# Designing a nanobody against toxin HigB-2

The target is toxin HigB-2, or possibly one domain of it, from Omnitrophica bacterium RIFCSPHIGHO2_02_FULL_51_18. The site spans helices near both ends of its chain, along with nearby strand and loop residues. The binder is a nanobody of 117 residues.

Target sequence: MQFIETTVFTKLICELLSEKEYWGLQTALAGNPKAGDLIPGGRGLRKIRWRSGKKGKGKSGGIRVIYYCFSTERLYMIYAYEKSKQGDLTKHQLKVLSAYVVKGVL

Starting binder: QVQLVESGGGLVQPGGSLRLSCAASRSISDMLSVGWYRQAPGKERESVASHLFGGITLYADSVKGRFTISRDNAKNTVYLQMNSLKPEDTAVYYCTTEEAGVRGASWGQGTQVTVSS

A model of the two together, with the target as the first chain:
């Protein structure tokens, strides 16, 4: 299983999850690459929920991970955010993120 | 390709302040990241401050509380306010952006900041 990260994702995931928590997410996605829900209007982007135990994230420290399942062997890790700081991505935000994947730059 | 032009660097005494500006040739509002890197003599380039997609700001631990990144989307300009400057902050400072659908980051030519008594 290949996990290909955007620069933004790499910076965000280091802030949001411990190494062990991120390994757990990778393991879960390796077992089920399509575990995340398809985002309406996301051009194939998926959203998966994950729990963070990092200090300062609170007891409900849920995060959302946005990714693209290119194949059963290759996932593109696009973006991540805290549920407490942001609800759903806006239509404009989805367009920006999906263009990054659709144009094949990853 | 977006063009980036930095300004505001110079020589300053320890404890002083500088404000760097980075003018972009087109809109920065939809960039995946805008930010500042620096490279001191004999060292690798390091991230200083980033303003990420979704409004998130990140800072290197060595500059937290002293440096502030901001931007003015209407002017296509990114700023770095540097306060309480230390000799260790001496470096060339580069403005950088990343766009969805564009391979690699765009970089400015850099502006020298020298902190010396």
């Amino acid at each position: 299983m290949q996990f290909i990260e955007t620069t933004v994702f790499t910076k965000l995931i280091c802030e949001l999850l411990s190494e062990k928590e991120y390994w757990g997410l990778q393991t879960a996605l390796a077992g089920n690459p399509k575990a995340g829900d398809l985002i309406p209007g996301g051009r194939g982007l998926r959203k998966i929920r994950w729990r963070s135990g990092k200090k300062g994230k609170g007891k409900s420290g849920g995060i959302r991970v946005i990714y693209y399942c290119f194949s059963t062997e290759r996932l593109y890790m696009i973006y991540a955010y805290e549920k407490s700081k942001q609800g759903d991505l806006t239509k404009h935000q989805l367009k920006v993120l999906s263009a990054y994947v659709v144009k094949g730059v990853l | 390709q977006v063009q980036l032009v930095e300004s505001g660097g110079g020589l300053v005494q320890p404890g002083g302040s500088l404000r760097l500006s980075c003018a972009a040739s087109r809109s920065i509002s939809d960039m995946l990241s805008v930010g500042w890197y620096r490279q001191a003599p004999g060292k690798e380039r390091e991230s200083v401050a980033s303003h990420l997609f979704g409004g998130i700001t990140l800072y290197a631990d060595s500059v937290k509380g002293r440096f502030t990144i901001s931007r003015d989307n209407a002017k296509n300009t990114v700023y770095l306010q540097m306060n309480s400057l230390k000799p260790e902050d001496t470096a060339v400072y580069y403005c950088t952006t990343e766009e969805a659908g564009v391979r690699g980051a765009s970089w400015g030519q850099g502006t020298q900041v020298t902190v010396s008594s």

Numbering is sequential along each chain. Every structure here, and every gain or loss in binding, is a computational estimate rather than a measurement. Each candidate is made from and compared with the working design, the best so far, and its mutations are carried forward only if it does better.

## Phe53 to Pro

Binder Phe53, in CDR2, packs against target Tyr79, Gln93, Val96 and Leu97, and its backbone hydrogen-bonds to Tyr79. Is binding gained or reduced with proline?

Prediction: Greatly reduced. No reliable complex emerges. Proline removes the aromatic ring and constrains the backbone, probably disturbing both kinds of contact.

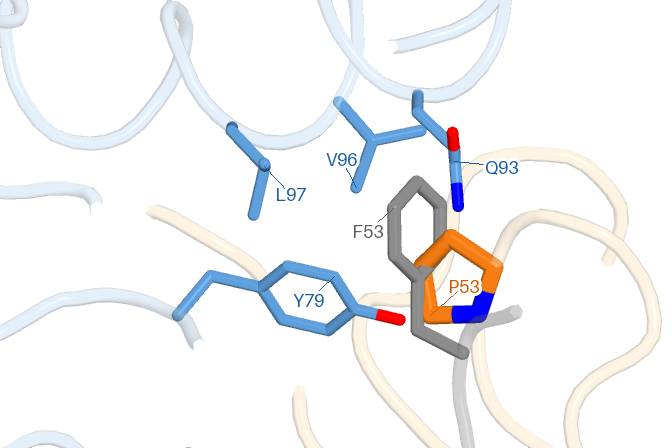
Phe53 to Pro beside target Tyr79, Gln93, Val96 and Leu97, with the old side chain gray, the new one orange and the target blue. These views use one predicted model apiece and draw its polar contacts as dashes; a bond that most other predictions lack is treated as absent in the text.

## Leu58 to Phe and Ala100 to Phe

Binder Leu58 (CDR2) lies against target Lys11 and Glu15, and binder Ala100 (CDR3) against target Val96 and Tyr100. In which direction does binding move with phenylalanine at both?

Prediction: Steeply downward. The binder's placement becomes uncertain. Either ring may be too bulky for its space.

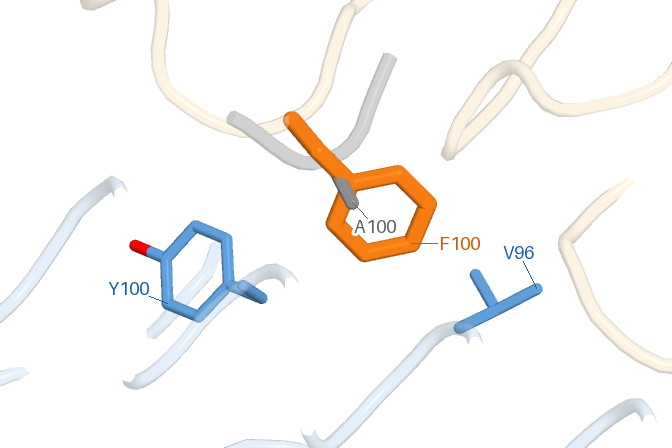
Ala100 to Phe, with target Val96 and Tyr100.

## Gly101 to Tyr

Binder Gly101, in CDR3, grazes target Ala99, Tyr100, Lys103 and Val105. Would one expect the tyrosine candidate to bind less well than the working design?

Prediction: Yes, binding weakens. There is no dependable structure to inspect, but the loop may need glycine's small size or backbone freedom.

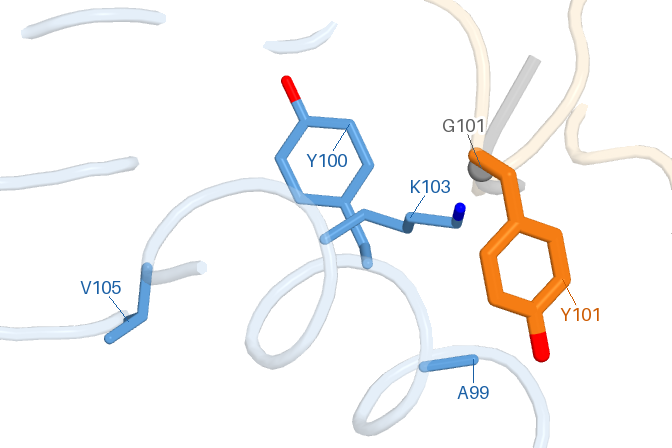
Gly101 to Tyr, with target Ala99, Tyr100, Lys103 and Val105.

## Leu32 to Phe and Gly101 to Asp

Binder Leu32, in CDR1, packs against target Val8 and Tyr100, while binder Gly101 only skims the surface. Do phenylalanine and aspartate help the binder stick?

Prediction: No, binding is much worse, and no clear binding mode remains. Crowding at 32 or the loss of glycine at 101 could be responsible.

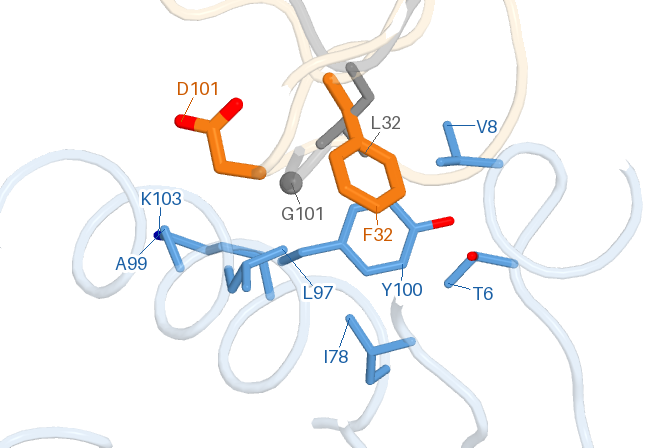
Leu32 to Phe and Gly101 to Asp, with target residues including Val8, Tyr100 and Lys103.

## Asp30 to Asn and Ile56 to Pro

Binder Asp30 (CDR1) hydrogen-bonds to target His92 and rests against it and Val96. Binder Ile56 (CDR2) touches target Leu12. Do asparagine and proline make a better binder?

Prediction: No, a far worse one, without a trustworthy fit. Asparagine removes a charge and proline may distort CDR2; their effects cannot be separated.

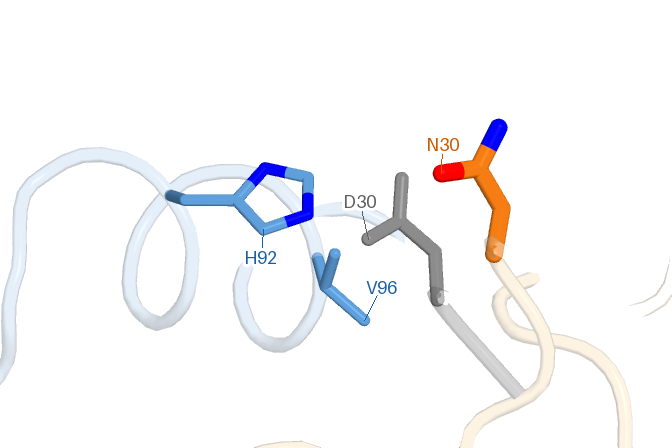
Asp30 to Asn, with target His92 and Val96.

## Leu52 to Phe

Binder Leu52, in CDR2, nestles against target Val8, Lys11 and Leu12. Does phenylalanine strengthen or weaken binding?

Prediction: It weakens it, leaving the arrangement in doubt. Both side chains are hydrophobic, so the ring's size or shape is the likely problem.

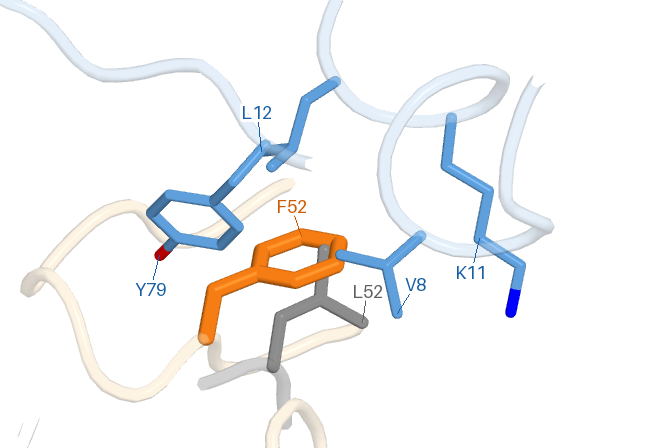
Leu52 to Phe, with target Val8, Lys11, Leu12 and Tyr79.

## Asp30 to Ser and Val102 to Ala

Binder Asp30 contacts target His92 and Val96, while binder Val102 (CDR3) brushes target Val105. Which way does binding go with the smaller serine and alanine?

Prediction: Downward. The complex is too uncertain to read. Serine may fall short of target His92, though the alanine could also contribute.

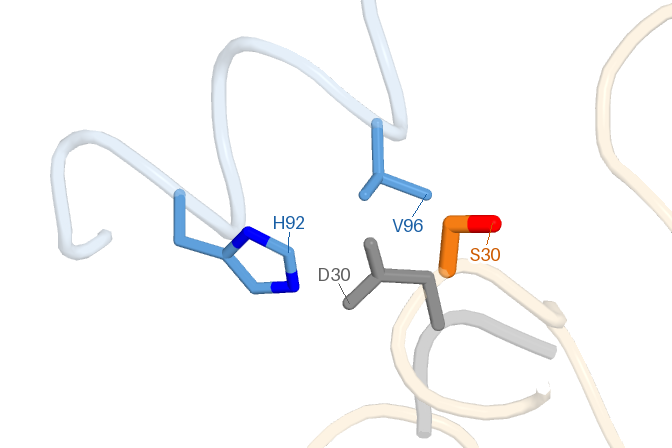
Asp30 to Ser, with target His92 and Val96.

## Glu98 to Gln and Val102 to Ser

Binder Glu98, in CDR3, touches and hydrogen-bonds to target Thr7; binder Val102 makes only glancing contact. Should glutamine and serine be expected to weaken binding?

Prediction: Yes, severely, and no convincing complex forms. Glutamate's charge may suit the start of this target helix, but neither mutation is tested alone.

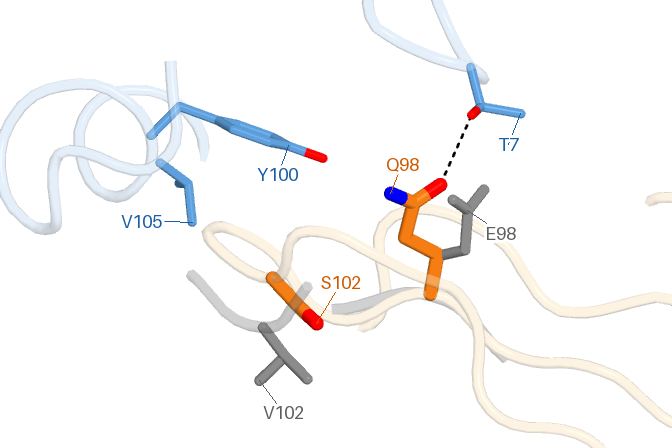
Glu98 to Gln and Val102 to Ser, with target Thr7, Tyr100 and Val105.

## Ser29 to Arg and Ile56 to Thr

Binder Ser29, in CDR1, has no steady contact with the target, and binder Ile56 leans on target Leu12. Do arginine and threonine make the binder stick better?

Prediction: Yes, binding improves, and this becomes the working design. Binder Arg29 just reaches target His92, while binder Thr56, branched like isoleucine but polar, keeps the contact with target Leu12. These small differences do not clearly explain the gain.

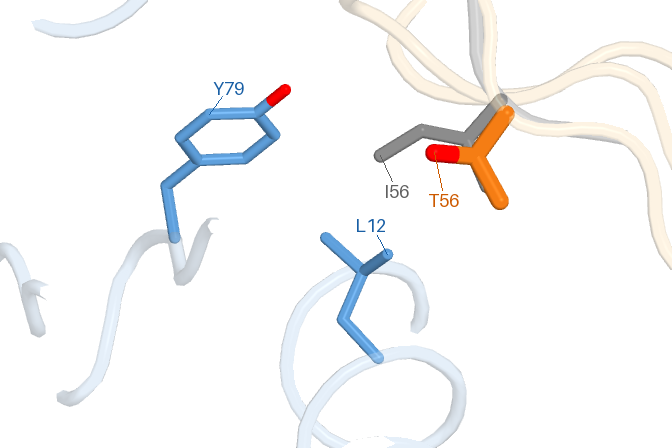
Ile56 to Thr, with target Leu12 and Tyr79.

## Leu32 to Gln and Phe53 to Ile

Binder Leu32 now rests on target Tyr100, and binder Phe53 on target Tyr79, Gln93, Val96 and Leu97. Is the binder better with glutamine and isoleucine?

Prediction: No, it is worse. Binder Gln32 adds a hydrogen bond to target Tyr100 and touches Val8. Binder Ile53 keeps the backbone bond but no longer packs against target Tyr79 or Leu97, and binder Thr56 loses target Leu12. The lost packing plausibly outweighs the new bond.

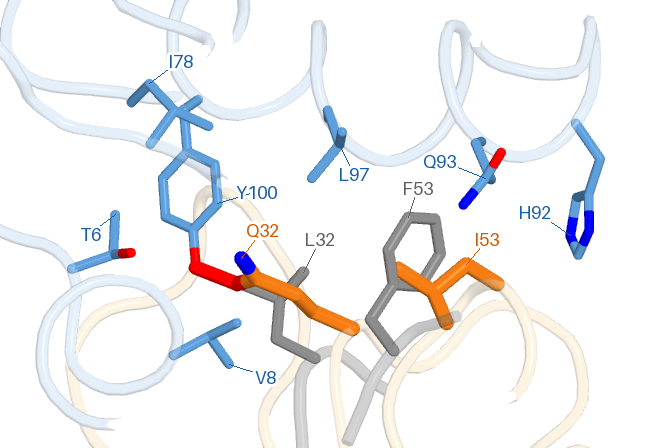
Phe53 to Ile and Leu32 to Gln, with target residues including Val8, Gln93, Leu97 and Tyr100.

## Gly54 to Arg

Binder Gly54, in CDR2, scarcely touches target Tyr79. Is binding gained or reduced with arginine?

Prediction: Gained, and Arg54 joins the working design. It packs against target Tyr79, Gln86, Leu89 and Gln93. It also hydrogen-bonds to target Gln93 and the Gly87 backbone, and through its own backbone to Gln86, which binder Thr56 now bonds to as well. Arginine's long stem and hydrogen-donating tip seem well suited to this previously unused target loop.

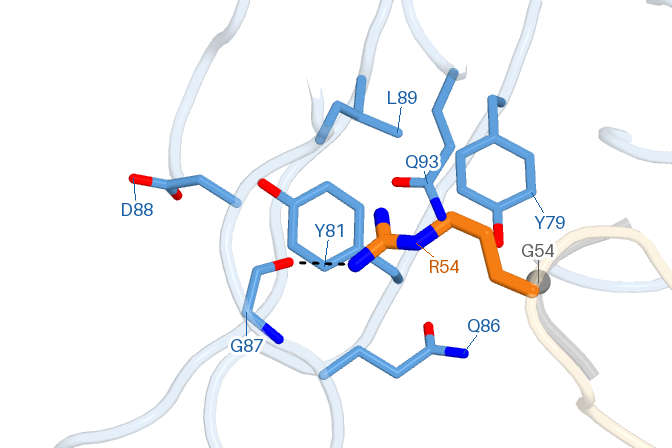
Gly54 to Arg, with target residues including Tyr79, Gln86, Gly87, Leu89 and Gln93.

## Asp30 to Ala

Binder Asp30 still hydrogen-bonds to target His92 and packs against it and Val96. In which direction does alanine move binding?

Prediction: Downward. Binder Ala30 only brushes target Val96. Losing the bond and packing at target His92 is the likely cost.

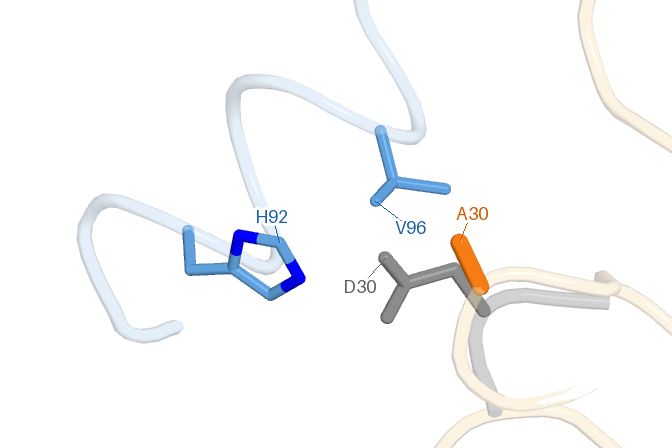
Asp30 to Ala, with target His92 and Val96.

## Phe53 to Leu and Arg54 to Gly

Binder Phe53 and Arg54 both press on target Tyr79 and Gln93, with the arginine extending to the Gln86 loop. Would one anticipate weaker binding with leucine and glycine?

Prediction: Yes, it is weaker. Binder Leu53 keeps most contacts but stops packing against target Tyr79, and binder Gly54 gives up the loop. Undoing the arginine's earlier gain probably matters; leucine's share is unknown.

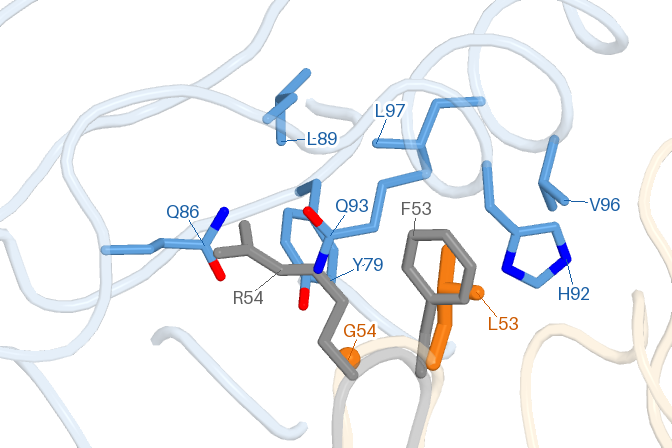
Phe53 to Leu and Arg54 to Gly, with target residues including Tyr79, Gln86, Leu89 and Gln93.

## Asp30 to Ala and Ala105 to Leu

Binder Asp30 holds target His92 and Val96, whereas binder Ala105, in CDR3, makes no lasting contact. Do alanine at 30 and leucine at 105 improve the binder's grip?

Prediction: Yes, greatly, and both enter the working design. Binder Leu105 packs against target Thr7, and binder Leu32 gains target Thr6. Binder Ala30 makes little contact, but neighboring Arg29 now packs against target His92 and bonds to it through its own backbone. Binder residues 53 and 54 lose their backbone bonds to target Tyr79 and Gln86. Since Ala30 alone is unfavorable, the leucine probably drives the gain, perhaps by reseating the binder.

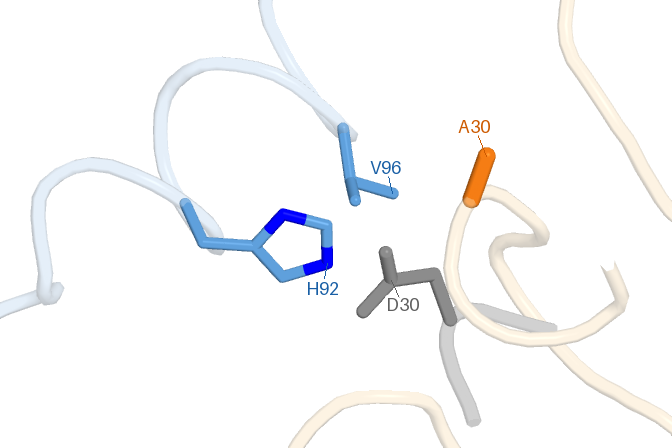
Asp30 to Ala, with target His92 and Val96.

## Phe53 to Tyr and Ala100 to Gly

Binder Phe53 retains its packing around target Val96 and Leu97. Binder Ala100 now sits against target Ala99, Tyr100 and Lys103, with a backbone bond to Tyr100. Do tyrosine and glycine make a better binder?

Prediction: No, a much worse one. The binder shifts position: its Tyr53 has only a backbone bond to target Tyr79, its Gly100 has no steady contact, and its Arg29 releases target His92. The added hydroxyl may fit poorly, or the missing methyl may loosen CDR3.

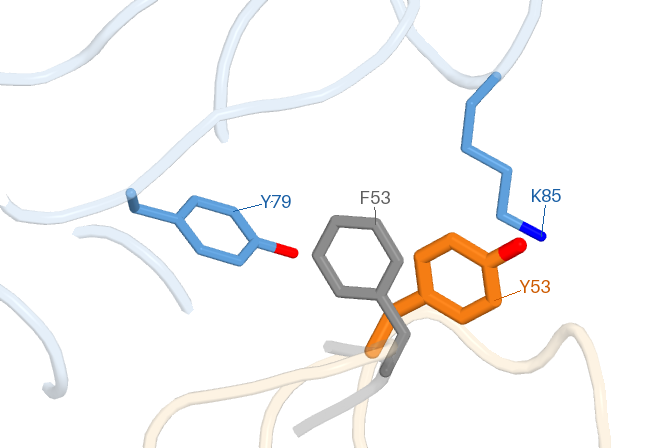
Phe53 to Tyr, with target Tyr79 and Lys85 and the earlier binder overlaid on the candidate's pose.

## Leu32 to Ala and Ala100 to Ser

Binder Leu32 covers target Thr6, Val8 and Tyr100, and binder Ala100 also meets that tyrosine. Is binding gained or reduced with alanine and serine?

Prediction: Sharply reduced, with no credible placement of the binder. Both mutations probably erode the nonpolar contact around target Tyr100.

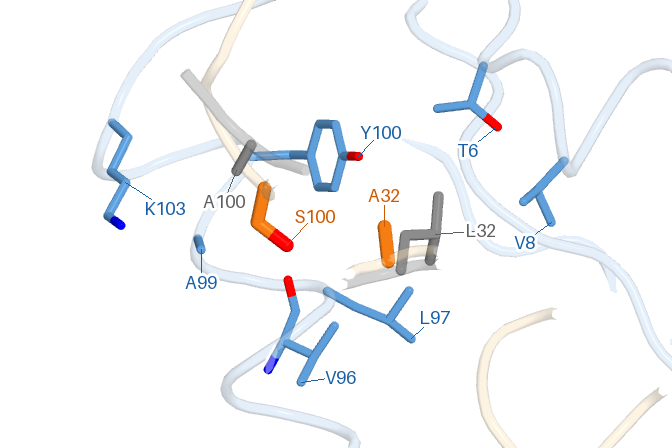
Leu32 to Ala and Ala100 to Ser, laid onto the earlier design's pose, with target residues including Thr6, Val8 and Tyr100.

## Phe53 to Ala and Leu58 to Ile

Binder Phe53 spans target Tyr79, Gln93, Val96 and Leu97, while binder Leu58 touches target Lys11. Which way does binding go with alanine and isoleucine?

Prediction: Far downward, and the structure is unreliable. Removing the ring is the more drastic change, although isoleucine's different branching may also matter.

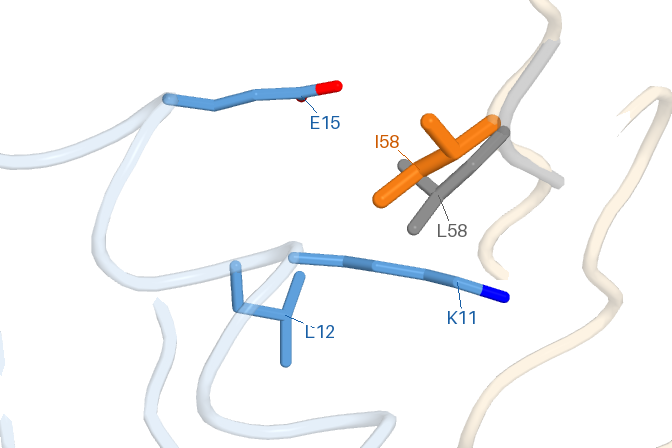
Leu58 to Ile, laid onto the earlier design's pose, with target Lys11, Leu12 and Glu15.

## The resulting design

The best design carries Ser29 to Arg, Asp30 to Ala, Gly54 to Arg, Ile56 to Thr and Ala105 to Leu. It is predicted to bind far better than the starting binder, with a confidently modelled interface.

Final binder: QVQLVESGGGLVQPGGSLRLSCAASRSIRAMLSVGWYRQAPGKERESVASHLFRGTTLYADSVKGRFTISRDNAKNTVYLQMNSLKPEDTAVYYCTTEEAGVRGLSWGQGTQVTVSS

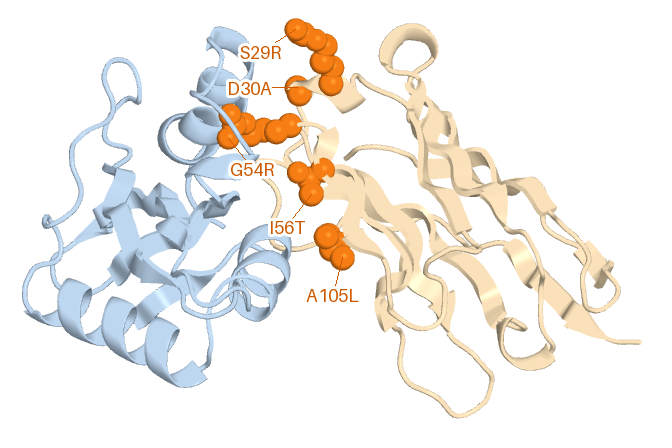
The whole final complex, with the target pale blue, the binder pale orange and the mutated side chains as orange spheres.

## What this target wants from a binder

The predictions favor a closely fitted hydrophobic core: binder Phe53 against target Tyr79, Val96 and Leu97, binder Leu52 and Leu32 around target Val8, and a small binder Ala100 against target Tyr100. Binder Leu105 extends this packing to target Thr7.

Around that core, they favor hydrogen-bonding side chains. Binder Arg54 and Thr56 engage the target's Gln86 loop, binder Arg29 meets target His92, and binder Glu98 bonds to target Thr7 and the neighboring backbone. Target Lys11 bonds to binder Tyr37, Ser47 and Ser50, whose importance is untested.

The predictions argue against proline at binder position 53, aromatic bulk at 52 or 101, and removing Asp30 without another partner for target His92. Every candidate that replaces binder Phe53, Leu32, Leu58 or Ala100 is predicted to bind less well, though most pair two mutations, so the evidence against any single one is limited.